# Editing a minibinder against a YCII-related domain-containing protein

The target was a YCII-related domain-containing protein from Actinomycetes.

Target sequence: MREWWFTLYPEARPTAEQSDRFCGSDVLASGEIGWEQDPNGVCFPCTVAAPSLEDAVTWAAHRLRQETGVHIARVEIEMKMFD

Starting binder sequence: SRMRFTFEFSDGSSIVIVRAEESEIARVVITDADGKVEPILIPKEEARSLMDNIVDEAEAGGIDVNLTVELFEGEDENGEPVTEETEEFRKRRN

The two are predicted to dock like this:
């Protein structure tokens, strides 16, 4: 089992209702899926333990959608863990 | 749902892998450093092995690679749900 670090980028800016649902969700409490906001928009930094990258991304995107209704369009993954 | 994995290498080449969760076949598009493109279809398990090998080499410091993943969900511009049936039957041959 390895730990994957990646960021989910939503298809559209989350609505206020979706943001409220995220803040009340178990996923936020566990720390696996976060929320980051800057002038460019909202994204979801993730730290997920899974057998593969595909499993980690699938789980995170599914959980976020399930808990909040936010659809994810893009993921950025940090592959350069070493200098 | 579908995922598109884009691996970009330091020499300008790339490998793009598109997988649907329910599909046993992955579409892989290989672009070499000169920009020549080769699309192929491989078994889902071979695509997973390819990605695992790239990740392993990147972690060992043997190659520089940038990975971007894009996700496609089932509802599109018309509000139609995108399902296995919709994807495979209605527009496949047309």
């Amino acid at each position: 089992m390895r730990e994957w670090w990646f960021t989910l980028y939503p298809e559209a800016r989350p609505t206020a209702e979706q943001s409220d649902r995220f803040c009340g969700s178990d996923v936020l409490a566990s720390g696996e899926i976060g929320w980051e906001q800057d002038p460019n928009g909202v994204c979801f930094p993730c730290t997920v333990a899974a057998p593969s990258l595909e499993d980690a991304v699938t789980w995170a995107a599914h959980r976020l959608r399930q808990e909040t209704g936010v659809h994810i369009a893009r993921v950025e993954i940090e592959m350069k863990m070493f200098d | 749902s579908r995922m598109r994995f884009t691996f970009e290498f330091s020499d300008g080449s790339s490998i793009v892998i598109v997988r649907a969760e329910e599909s046993e076949i992955a579409r892989v598009v290989i672009t070499d450093a000169d920009g020549k493109v080769e699309p192929i279809l491989i078994p889902k398990e071979e695509a997973r092995s390819l990605m695992d090998n790239i990740v392993d080499e990147a972690e060992a410091g043997g190659i520089d690679v940038n990975l971007t993943v894009e996700l496609f969900e089932g509802e599109d511009e018309n509000g139609e749900p995108v399902t296995e049936e919709t994807e495979e039957f209605r527009k496949r041959r047309n």

Every structure and binding effect here was predicted by a model, and none was measured.

## Round 1: L71F

The starting binder, the first working design, had no dependable placement on the target, so L71, in its fifth strand, had no assignable partners. Predicted affinity for L71F stayed about the same. F71 lay against target V57, A61, I72, A73 and V75 and formed a backbone hydrogen bond with A73. This nonpolar patch apparently accommodated a ring without rewarding it, and leucine stayed.

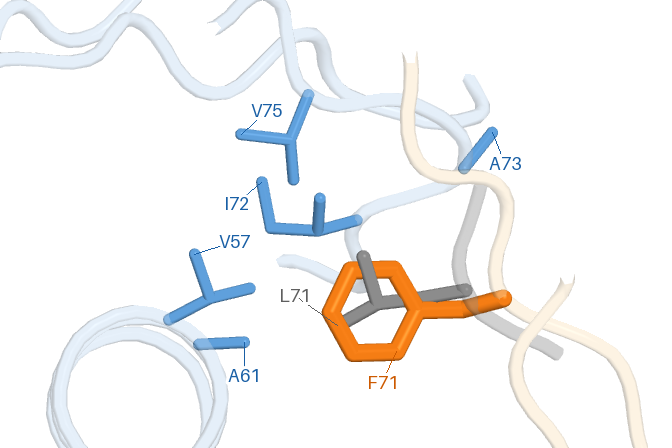
L71F near target V57, A61, I72, A73 and V75, with the old side chain gray, the new one orange and target residues blue. Here and below, any dashes link polar atoms that lie close in one sampled model; the text follows the consensus of the predictions, so the two can differ.

## Round 2: V69D

Binder V69, in the same strand, also lacked known partners. The computed outcome of V69D was negative for binding, and the edit was dropped. The complex remained unresolved, but aspartate generally suits strands less well than valine and is costly to bury.

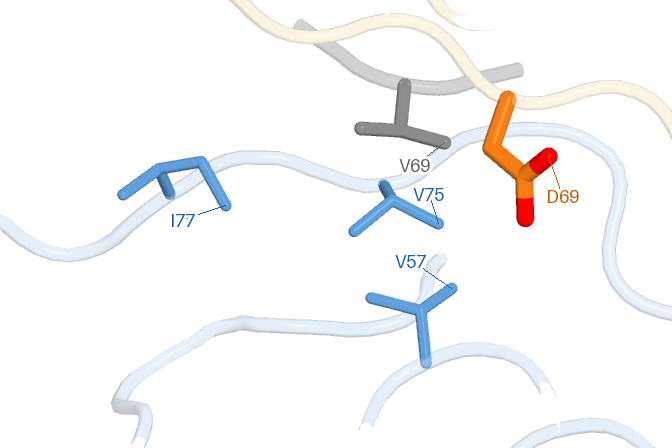
V69D with target V57, V75 and I77.

## Round 3: M3D

The contacts of M3, in the binder's first strand, were undefined. M3D was predicted to be unfavorable, and methionine stayed. No reliable placement emerged, so a penalty for swapping a nonpolar side chain for a charged one was only a guess.

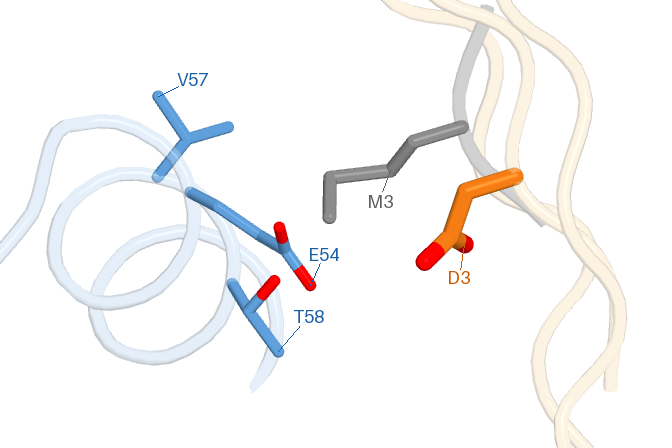
M3D with target E54, V57 and T58.

## Round 4: E70D

This edit shortened binder E70, a fifth-strand residue without established contacts, while keeping its charge. Modelled binding was flat, and glutamate was retained. The docking stayed uncertain, leaving no structural explanation.

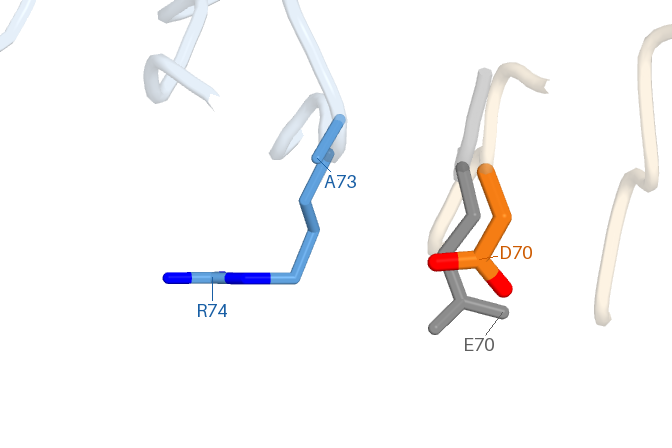
E70D with target A73 and R74.

## Round 5: M3E

Binder M3, its partners still unknown, was replaced with glutamate. Predicted binding strength was lower than for the working design, and the edit was discarded. The model again could not place the binder. Both acids had now fared worse, suggesting a problem with negative charge or with losing methionine's nonpolar bulk.

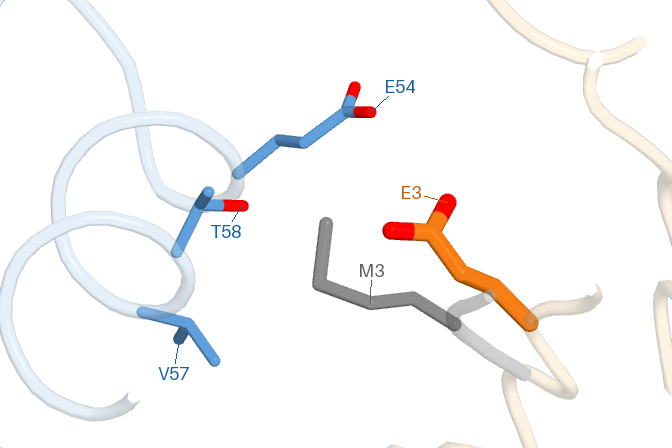
M3E with target E54, V57 and T58.

## Round 6: R48L

R48, in the binder's first helix, had no identifiable partners. With leucine there, the modelled association was about as strong as before, and the edit was not kept. The binder still lacked a settled position, so removing the positive charge seemed insufficient to anchor it.

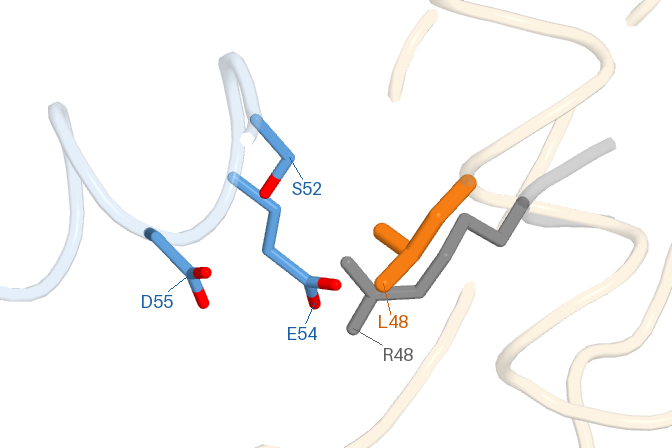
R48L with target S52, E54 and D55.

## Round 7: L71M

Binder L71, still without defined contacts, became a flexible methionine. Predicted affinity stayed about the same. M71 touched target V57, A61, I72 and V75 and made the backbone hydrogen bond with A73 seen for F71. The site seemed indifferent among these large nonpolar residues, and leucine remained.

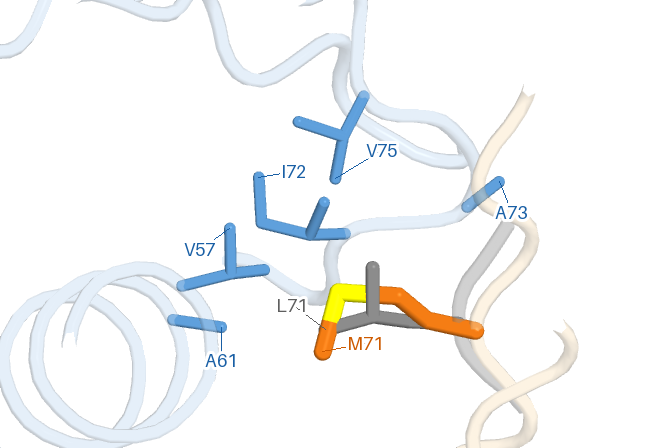
L71M with target V57, A61, I72, A73 and V75.

## Round 8: E73M

E73 sat in a binder loop, with no partners that could be assigned. The computed effect of E73M on binding was negative, so it was set aside. It removed a negative charge, but without a trustworthy complex the cause was unclear.

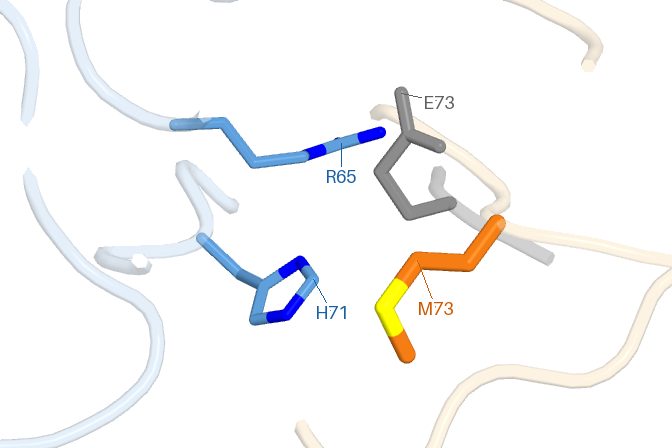
E73M with target R65 and H71.

## Round 9: R19Y

What R19, in the binder's second strand, touched was undetermined. Tyrosine there was predicted to be unfavorable, and arginine stayed. The variant gave no dependable contacts, although losing a positive charge could matter opposite an acidic part of the target.

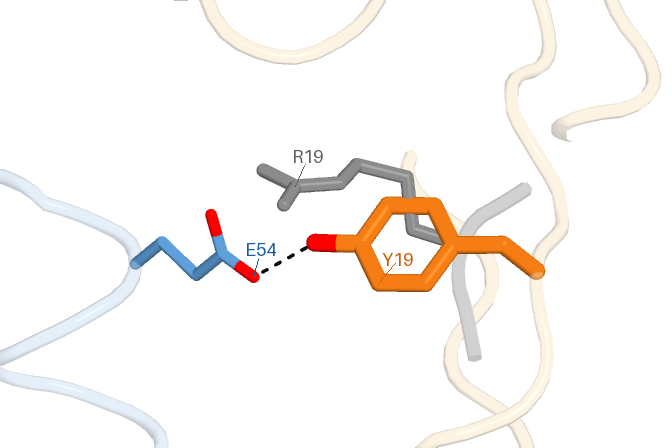
R19Y with target E54.

## Round 10: D34N

This edit neutralized D34, a binder loop residue without known contacts. Modelled binding stayed flat, and aspartate was kept. The binder's position remained ambiguous, and nothing suggested that this charge mattered.

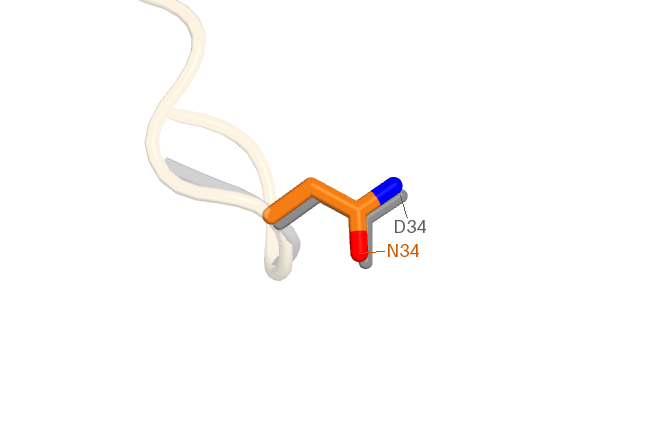
D34N, with the old binder overlaid on the new pose and no target residue close enough to draw.

## Round 11: R48H

Binder R48, still with no assigned partners in the first helix, became histidine. Predicted binding strength was far higher, and R48H became the working design.

The binder now had a defined placement, with H48 resting against target S52 and E54 and hydrogen bonding to E54, at the start of a target helix. Leucine had not helped here, so losing arginine was unlikely to be the whole explanation. Histidine's compact, polar ring probably offered both a close fit and a well-positioned hydrogen bond.

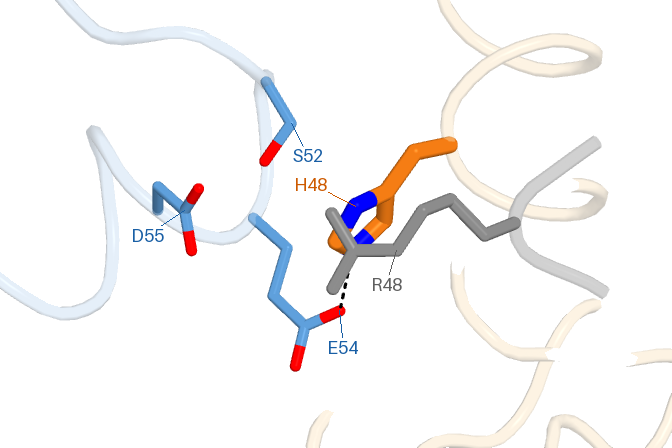
R48H with target S52, E54 and D55.

## Round 12: R4V

Binder R4, in the first strand, had no consistent contact with the target. With R4V, the modelled association was about as strong as in the working design, which was retained. Valine made no lasting contact either, which probably explained the indifference.

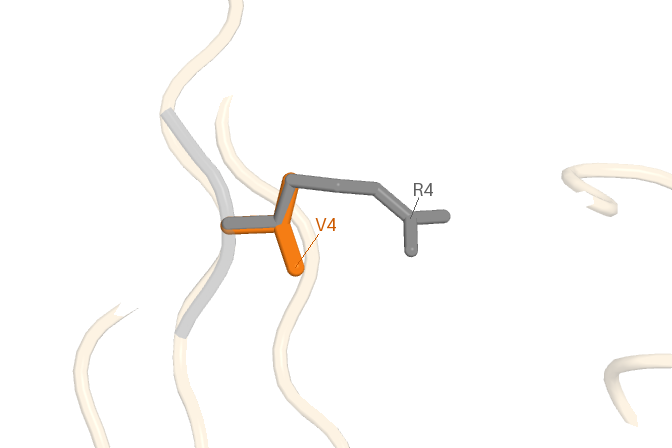
R4V, with no target residue near enough to draw.

## Round 13: V29L

V29, in the binder's third strand, did not reliably touch the target. Predicted affinity for V29L was essentially unchanged, and valine stayed. Leucine also remained clear of the interface, so its extra bulk presumably had little to act on.

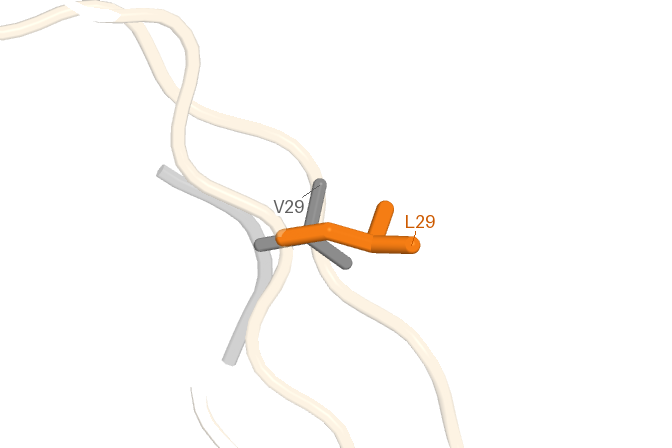
V29L, with no target residue within drawing range.

## Round 14: E84Q

Binder E84 lay in a loop and had no persistent target partner. The computed outcome of E84Q was flat for binding, and it was not adopted. Q84 found no partner either. Elsewhere, binder M3 gained a contact with target T58, apparently worth little on its own.

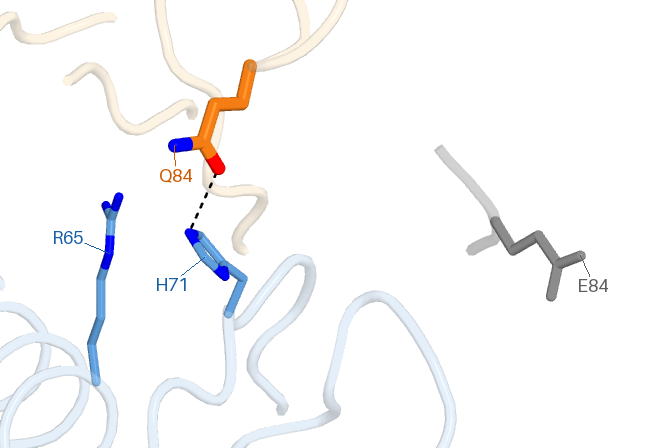
E84Q with target R65 and H71, the old binder overlaid on the new pose.

## Round 15: F89T

F89, in the binder's second helix, made no sustained target contact. F89T had no clear predicted effect, and phenylalanine was kept. T89 likewise stayed off the target, and the contact between binder M3 and target T58 again appeared without evident benefit.

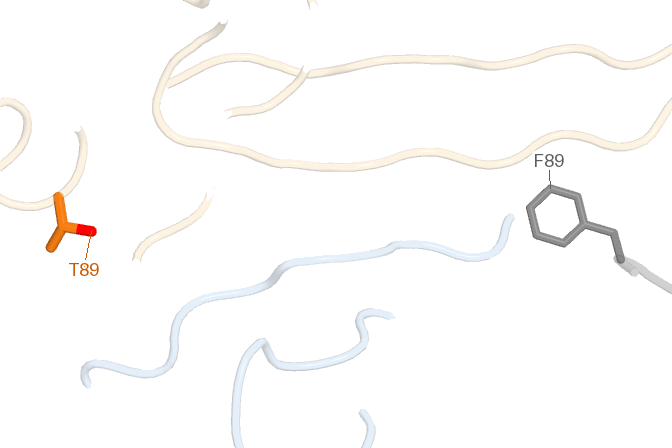
F89T, with the old binder superimposed on the new pose and no target residue near enough to show.

## Round 16: E59I

Binder E59, in the first helix, formed a salt bridge with target R2, leaned against M79 and K80, and hydrogen bonded to the K80 backbone. With E59I, modelled binding was flat, and glutamate stayed. I59 kept only the M79 contact. The lost polar interactions may have been worth little because water competes for such groups, or isoleucine's nonpolar contact may have compensated.

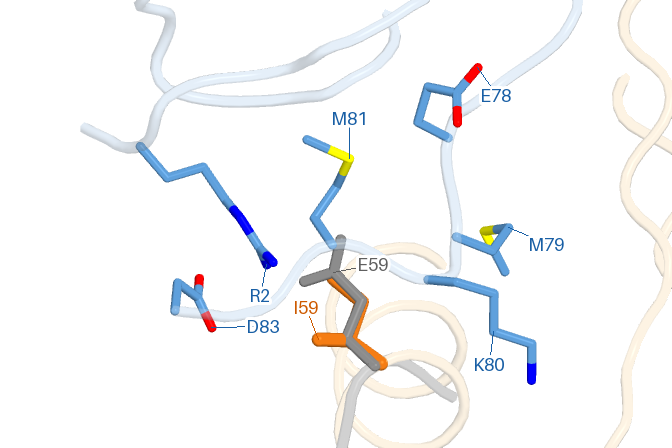
E59I with target R2, E78, M79, K80, M81 and D83.

## Round 17: L67V

Binder L67, in the fifth strand, rested on target I77 and M79. Predicted binding strength for L67V was higher, and the edit joined R48H in the working design.

V67 kept both contacts and added a backbone hydrogen bond with I77. Elsewhere, binder M3 reached target T58, and binder D52 touched target S52 and hydrogen bonded to the L53 backbone, while binder V65 lost contact with target M79. Valine is shorter than leucine and branches at its beta carbon, which favors strands, so it may have let the two backbones pair more closely.

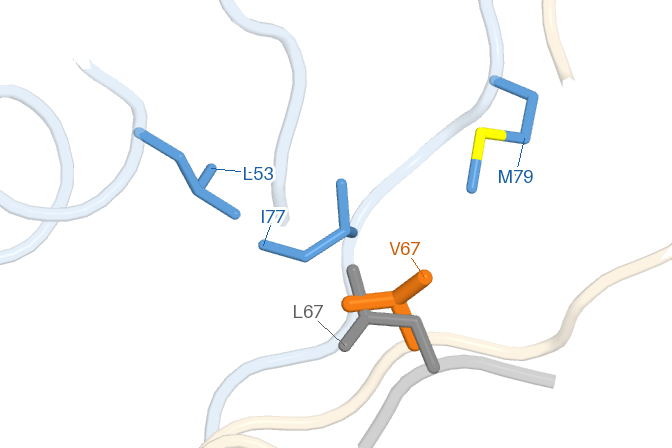
L67V with target L53, I77 and M79.

## Round 18: E21D

E21, in a binder loop, only grazed target T58 and H62. With E21D, the modelled association was about as strong as before, and glutamate was retained. The shorter D21 had no regular partner, and the contacts that binder M3 and D52 had gained in round 17 disappeared. Their loss cost little, hinting that L67V had helped mainly through strand pairing.

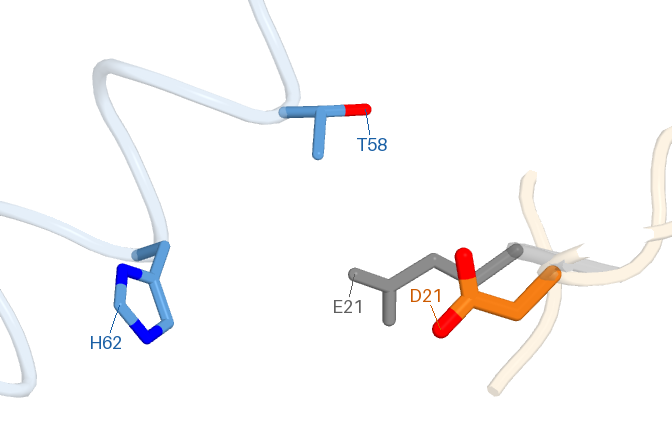
E21D with target T58 and H62.

## Round 19: V69E

Binder V69, in the fifth strand, now formed a backbone hydrogen bond with target V75 and nestled against V75 and I77. Predicted affinity for V69E fell sharply, and valine stayed. The binder could no longer be placed reliably. Glutamate probably forced a charge against nonpolar side chains and disrupted the strand pairing, which would also fit the setback with V69D.

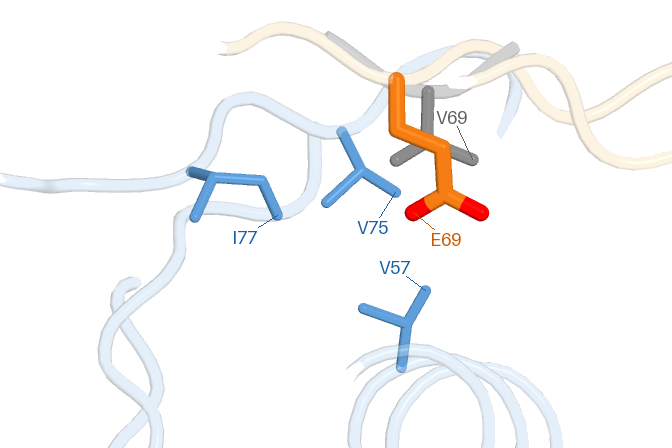
V69E with target V57, V75 and I77.

## The final design

The best design carried R48H/L67V. It had a confidently modelled interface and was predicted to bind far better than the starting binder.

Final binder sequence: SRMRFTFEFSDGSSIVIVRAEESEIARVVITDADGKVEPILIPKEEAHSLMDNIVDEAEAGGIDVNVTVELFEGEDENGEPVTEETEEFRKRRN

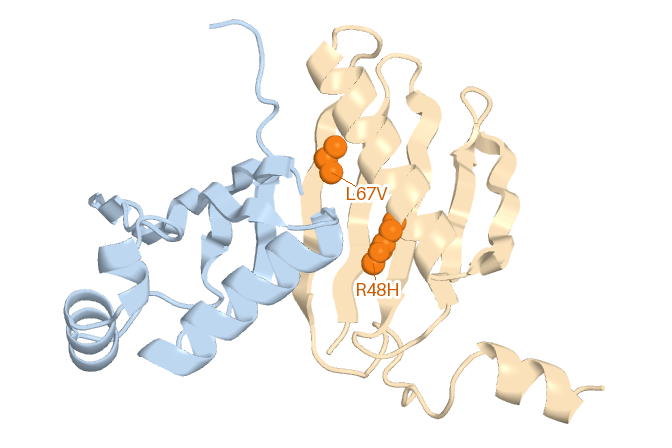
The final complex, with the target pale blue, the binder pale orange and the side chains changed from the start as orange spheres.

## What this target wants from a binder

The predictions favored a binder strand paired with the target's, with V67, V69 and L71 making backbone hydrogen bonds to target I77, V75 and A73, respectively. Valine suited positions 67 and 69, facing the target's nonpolar V75, I77 and M79. Position 71 accepted leucine, phenylalanine or methionine about equally.

At the start of the target helix, the predictions favored histidine at binder position 48, hydrogen bonded to target E54. Binder R19 formed a salt bridge with that same E54, which may explain why tyrosine fared worse. Nonpolar binder residues covered the neighboring surface, M3 against target V57 and T58, and F5, never edited, against L53 and E54.

The binder's first helix supplied further contacts: D52 and V55 with target W4, A58 and E59 with M79, and D56 and E59 with R2. Of these, only E59 was edited, and its charge appeared dispensable.

The predictions argued against acids at binder positions 3 and 69, tyrosine at 19 and, for unclear reasons, methionine at 73. Edits to residues with little or no target contact, at binder positions 4, 21, 29, 84 and 89, made no clear predicted difference.